# Minibinder design against a DUF7079 domain-containing protein

The target was a DUF7079 domain-containing protein from Verrucomicrobiota, possibly a single domain of it. Its site was mostly helical, with a few loop residues, and mixed charged and hydrophobic side chains.

Target sequence: MKPTESQIKERLPIWKALSEFFLDTELQQENLERIARILAASDHSEDELENILICEVCRGCRINALLPAGEWVSFDEDWLVERIGPYYGRQVWFKRLFIWRHRWIYDDKWKKVRPRIAEIRAQKIHLC

Starting 64-residue minibinder: DLLIIVAIIFYIIDNKLYSKYKKVTDDPDKNEENKKLKKELRFLFKILYFIEIYVFSIVIYLEQ

Predicted complex (target, then binder):
């Protein structure tokens, strides 16, 4: 289950951006826009990014939002690699329902970011 | 089996709480009342999680 350094280097910007949903703080529109632009620059589809959010990031980071004292400014990169790394590339469709119960943590933020990813990518195709 | 019944009860409670949470978060208007209710509901989700862990621990102990 151990990802390579190349895989971590590719994934880490995505993990950092998505992990902000789990800081249990109010994200402003400019923060959500920055996250959307980072995710749009990746080589992953919206569905792949959602799978990464649910199966990798939420699975590793949900403990921060579930604990009463879990309000943080940001997650340390070494901490993210340690927590999320074991879940790299794992699709757990039968366990997705189990993780889905924690959707309240990120859902309001993700539903704002996901359409924005699509808009940014559509603009890149039509801009020239 | 007691574990299954408890799991179903918590699933129902979670769905009801989320339904209320979704209504609060779907409104783009960010008045003070909605912000306060959102924070209260998020705190209730955390309490529910602690209660669930505690109850499942007791149930597992009793079924040994």

All structures and outcomes here were computed, and none was confirmed by experiment. Each candidate was compared with its parent sequence, the best design at that point. Numbered residues belong to the binder unless assigned to the target.

## The two binder helices

Candidate 1 combined p.Tyr18Asn and p.Thr25Glu in helix 1 with p.Phe45Trp in helix 2. The starting design had no reliable placement on the target, so the old contacts were unknown. Under these mutations, the predicted interface became weaker. The candidate could not be placed either, leaving the result unexplained, and it was dropped.

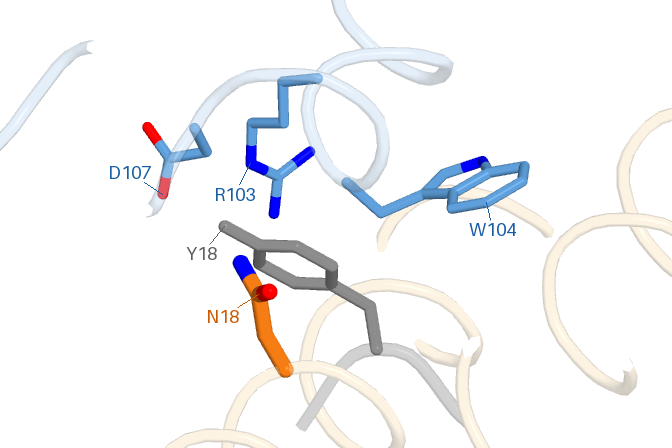
p.Tyr18Asn, with the old side chain gray, the new one orange, and target Arg103, Trp104 and Asp107 blue. The close-ups each come from a single predicted structure, whose polar contacts are dashed; the discussion ignores those that don't recur across predictions.

Candidate 2 brought p.Lys20Glu to helix 1 and p.Lys38Tyr and p.Glu52Ser to helix 2, again with no known prior contacts. The predicted call was enhanced binding, and all three were kept. In the now defined complex, Tyr38 hydrogen-bonded to target Asp108, Ser52 grazed target Arg101, and Glu20 had no lasting partner. Pairing a hydroxyl with a carboxylate may have helped, but no mutation was tested alone.

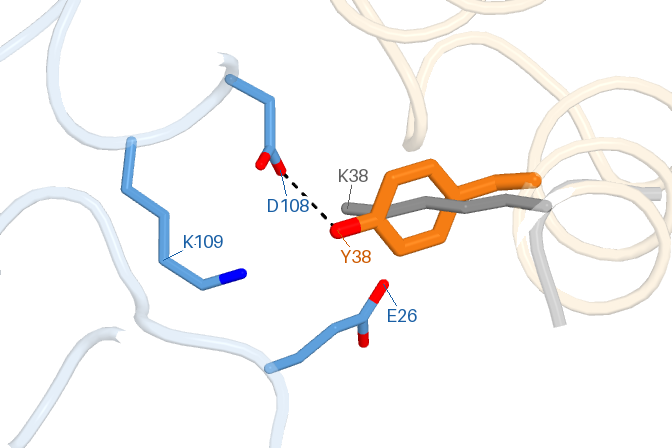
p.Lys38Tyr with target Glu26, Asp108 and Lys109.

## Around target Trp100 to Trp104

Candidate 3 carried p.Asn15Asp, p.Leu41Tyr, p.Phe50Trp and p.Ser52Glu. Asn15 had hydrogen-bonded to target Trp100 and Arg103, Phe50 had rested on target Leu66, Ser52 had brushed target Arg101, and Leu41 had no partner. Binding was expected to stay about the same, so the parent sequence remained. Asp15 and Glu52 formed salt bridges with target Arg103 and Arg101, respectively, while Trp50 added contact with target Ile63 and the Leu66 backbone. Packing lost elsewhere against target Trp100 and Trp104 may have offset these additions.

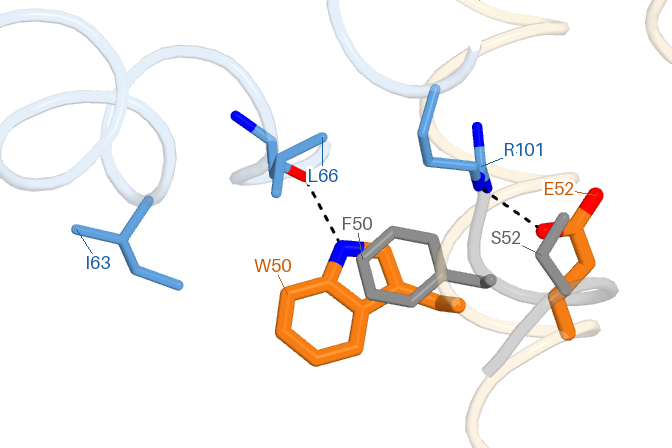
p.Phe50Trp and p.Ser52Glu with target Ile63, Leu66 and Arg101.

Candidate 4, p.Tyr18Trp, replaced a ring that lay against target Arg103 and Trp104 and hydrogen-bonded to target Asp107. The predicted outcome was essentially no change in affinity, and it was not kept. Trp18 touched all three without that hydrogen bond, suggesting that added surface roughly compensated for the hydroxyl.

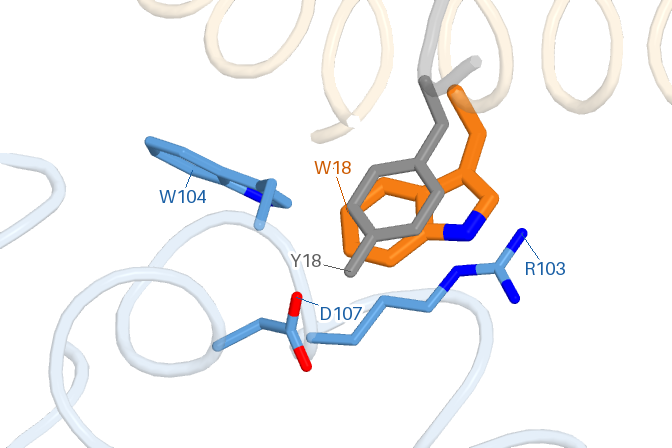
p.Tyr18Trp with target Arg103, Trp104 and Asp107.

Candidate 5, p.Asp14Tyr, altered a helix 1 residue that touched target Trp100 and formed a salt bridge with target Arg101. Modelled affinity rose, making this the parent sequence. Tyr14 lay against both residues and hydrogen-bonded to the target Arg101 backbone. A broad ring probably suited the indole and the arginine's long side chain better than a small acid did.

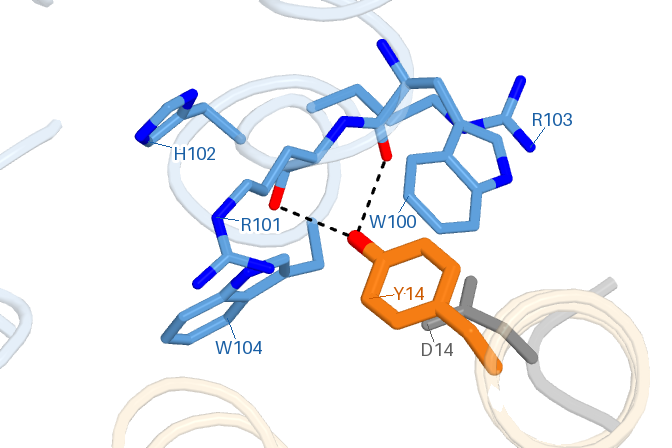
p.Asp14Tyr with target Trp100, Arg101 and Trp104.

Candidate 6 combined p.Tyr14Leu, p.Thr25Leu, p.Arg42Pro and p.Phe45Ile. Tyr14 had the contacts just described, Thr25 met target Asp108 and Lys111, and Phe45 leaned on target Trp104. Arg42 paired with target Asp24 and Asp108 and hydrogen-bonded to the target backbone at Trp104 and Ile105. Against the parent sequence, the candidate ranked far lower for predicted binding and was discarded. No dependable complex emerged. Proline may have distorted helix 2 while removing arginine's network, though the other mutations could also have contributed.

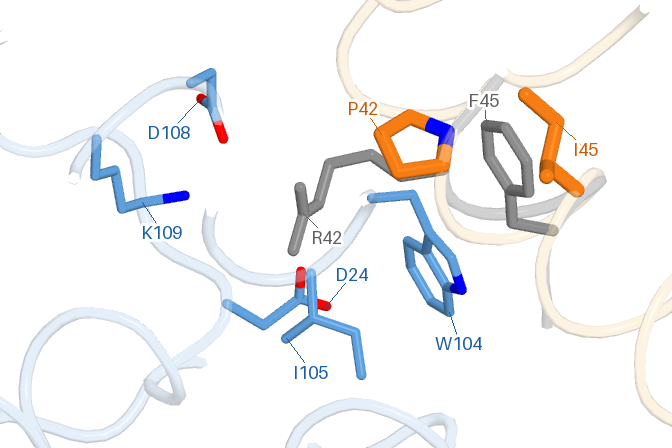
p.Arg42Pro and p.Phe45Ile overlaid on the parent pose, with target Asp24, Trp104, Ile105 and Asp108.

## The periphery and the target Leu66 patch

Candidate 7 introduced p.Asp1Ser at the N-terminus and p.Tyr54Ile in helix 2, where neither old residue consistently reached the target. The modelled interface became stronger, and both were carried forward. The new residues also lacked partners, so direct contacts did not explain the gain, although Lys46 acquired a hydrogen bond to the target Leu67 backbone.

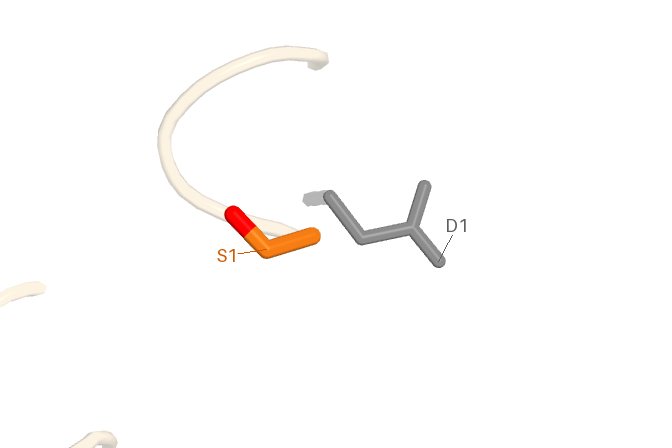
p.Asp1Ser, with no target residue near enough to draw.

Candidate 8 carried p.Phe45Leu, p.Lys46Leu and p.Phe50Ile. Phe45 and Phe50 had covered target Trp104 and Leu66, respectively, while Lys46 engaged target Asp24, Leu66 and Leu67. The prediction called for greatly reduced binding, and the set was dropped. Its placement was uncertain, but leucine could supply neither lysine's salt bridge nor its hydrogen bond, one possible cause.

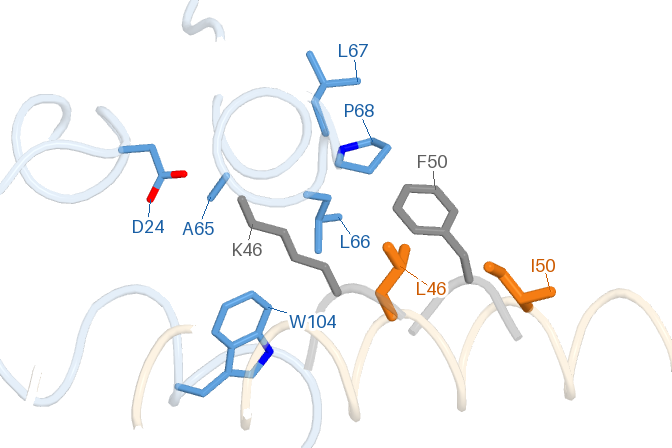
p.Lys46Leu and p.Phe50Ile overlaid on the parent pose, with target Asp24, Leu66 and Leu67.

Candidate 9 combined p.Tyr14Leu, p.Tyr18Lys, p.Tyr49Asp and p.Ile53Asp. Tyr14 had contacted target Trp100, Tyr18 had met target Arg103, Trp104 and Asp107, and Ile53 had skimmed target Arg101. Tyr49 sat against target Leu66, Arg101 and His102, hydrogen-bonding to the latter two. Binding was expected to weaken sharply, and the parent sequence stood. The candidate had no settled position, plausibly because three contacting rings were removed together.

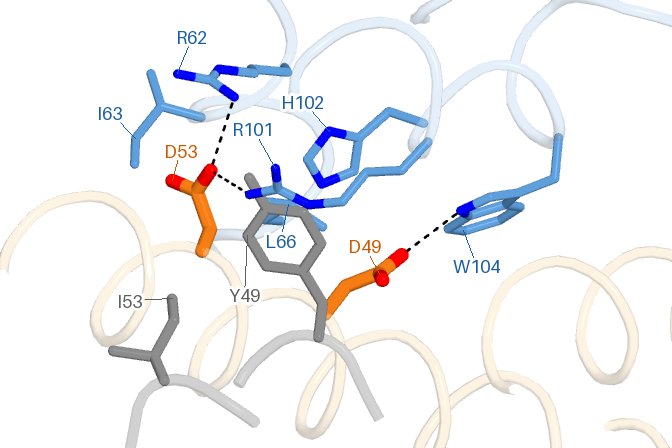
p.Tyr49Asp and p.Ile53Asp with target Leu66, Arg101 and His102.

Candidate 10 made p.Thr25Glu, p.Asp26Glu and p.Tyr49Asn. Thr25 had touched target Asp108 and Lys111, Asp26 had paired with that lysine, and Tyr49 had spanned target Leu66, Arg101 and His102. The predicted outcome was a large loss of affinity, and nothing was kept. No trustworthy arrangement was found. Asparagine may have been too small to replace the ring, or Glu25 may have repelled target Asp108.

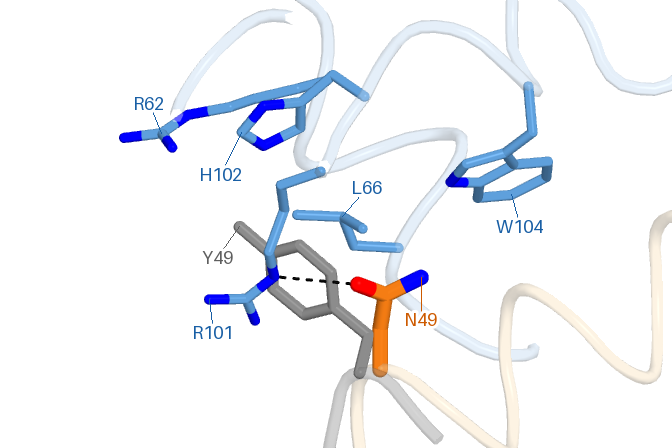
p.Tyr49Asn with target Leu66, Arg101 and His102.

## The target's acidic edge

Candidate 11, p.Lys35Arg, changed a helix 2 lysine with no persistent target contact. Computed affinity fell steeply, and the lysine stayed. The binder could no longer be placed reliably, which the contacts did not explain.

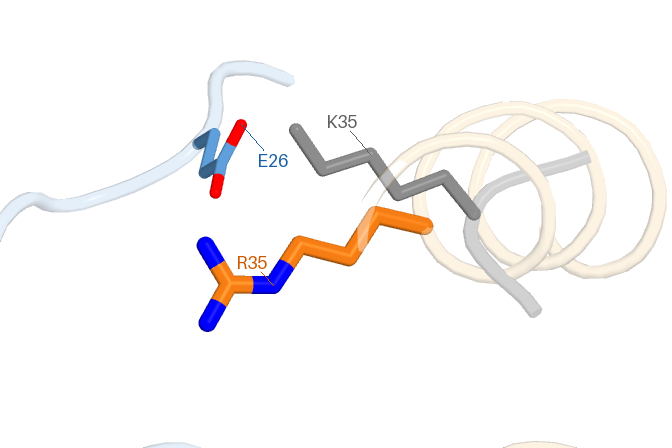
p.Lys35Arg overlaid on the parent pose, with target Glu26.

Candidate 12, p.Lys39Arg, changed a similarly unengaged lysine one turn along. It ranked far below the parent sequence for predicted binding and was set aside. Again, a swap that preserved charge left the complex undefined for no evident reason.

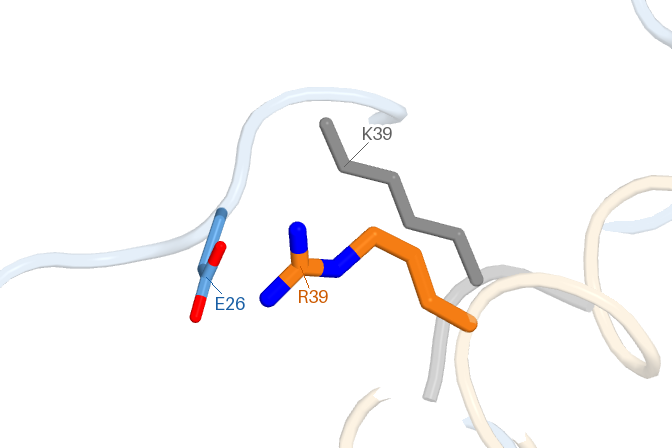
p.Lys39Arg with target Glu26.

Candidate 13 carried p.Tyr11Glu, p.Tyr21Glu and p.Arg42His. Tyr11 had rested on target Trp100, Tyr21 and Arg42 had both packed against and hydrogen-bonded to target Trp104, and Arg42 also engaged target Ile105 and Asp108. The predicted interface became far weaker, and the set was discarded. No clear binding mode remained. Stripping rings from the tryptophans while making the binder more negative near an aspartate was a plausible cause.

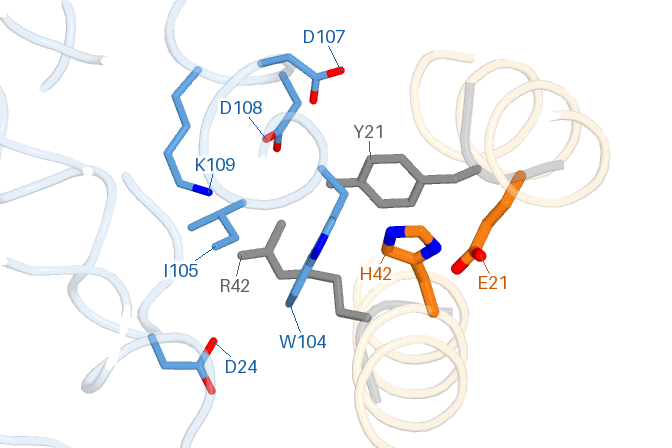
p.Arg42His and p.Tyr21Glu overlaid on the parent pose, with target Trp104, Ile105 and Asp108.

## The target's tryptophans and Leu66

Candidate 14 combined p.Lys30Pro, p.Phe43Ser, p.Phe45Tyr and p.Phe50Met. Loop residue Lys30 had sat near the like-charged target Lys112, Phe43 had no partner, and Phe45 and Phe50 met target Trp104 and Leu66, respectively. The predicted call was much reduced binding, so none was retained. Tyr45 still touched target Trp104, but Tyr18 no longer did, and Pro30, Ser43 and Met50 made no stable contacts. Lost packing on target Leu66 and Trp104 may have contributed.

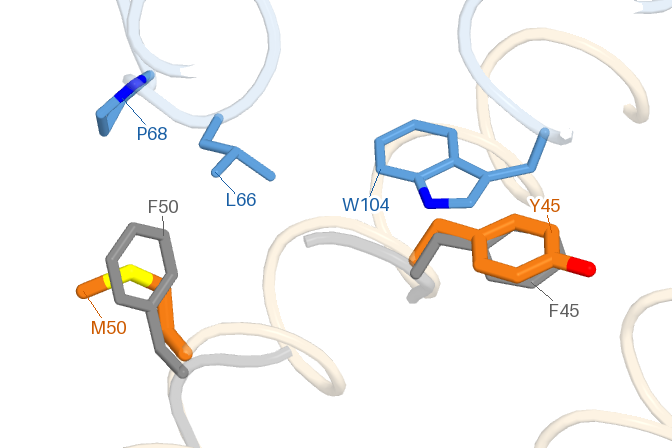
p.Phe45Tyr and p.Phe50Met with target Leu66, Pro68 and Trp104.

Candidate 15 paired p.Tyr14Phe with p.Phe45Pro. Tyr14 had lain on target Trp100 and hydrogen-bonded to its backbone, while Phe45 touched target Trp104. Binding was expected to weaken greatly, and the pair was dropped. The pose was unresolved. Proline probably disturbed helix 2, but its effect could not be separated from that of the missing hydroxyl.

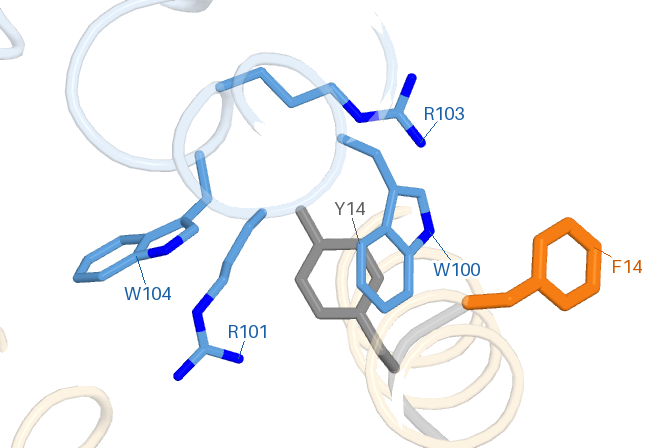
p.Tyr14Phe overlaid on the parent pose, with target Trp100, Arg101 and Trp104.

Candidate 16 carried p.Lys30Pro, p.Lys39Arg, p.Phe45Leu and p.Phe50Trp. Lys30 had neighboured target Lys112, Lys39 had been unengaged, and the phenylalanines had covered target Trp104 and Leu66. The predicted outcome was a gain of affinity, and all four were kept. Pro30 removed the like-charge pairing, Arg39 formed a salt bridge with target Glu26, and Leu45 still met target Trp104. Trp50 lay on target Leu66 and hydrogen-bonded to its backbone, which a phenyl ring cannot do. Each mutation had appeared in an unretained candidate, so the benefit apparently depended on context.

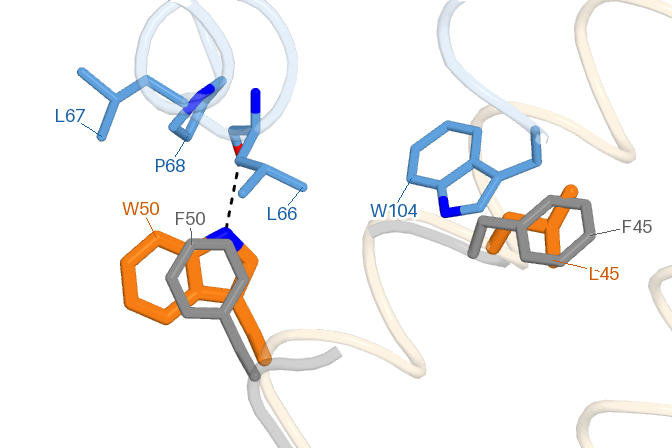
p.Phe50Trp and p.Phe45Leu with target Leu66, Leu67, Pro68 and Trp104.

## The whole interface

Candidate 16 was the best design overall, with predicted binding far better than that of the start.

Final sequence: SLLIIVAIIFYIIYNKLYSEYKKVTDDPDPNEENKKLYRELRFLLKILYWISIIVFSIVIYLEQ

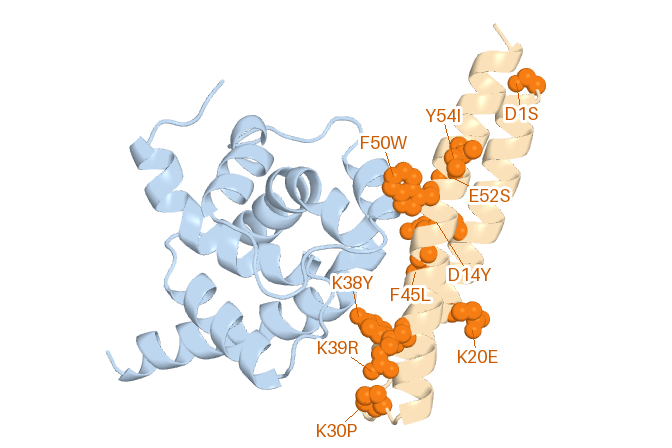
The final complex, with the target pale blue, the binder pale orange, and side chains differing from the start as orange spheres.

The predictions favored rings that could both pack and hydrogen-bond. On helix 1, Tyr11, Tyr14, Tyr18 and Tyr21 covered target Trp100 and Trp104, with Tyr14 the only gain shown in isolation. On helix 2, Tyr49 and Trp50 covered target Leu66, while position 45 met target Trp104 with phenylalanine or, in a suitable context, leucine.

Polar groups completed the modelled interface: Tyr38 and Arg42 at target Asp108, Arg39 at target Glu26, Lys46 at the target Leu67 backbone, and Asp26 at target Lys111. The predictions disfavored combinations that put proline in helix 2 or traded contacting tyrosines for small or charged residues, as well as lone lysine-to-arginine swaps at positions 35 and 39.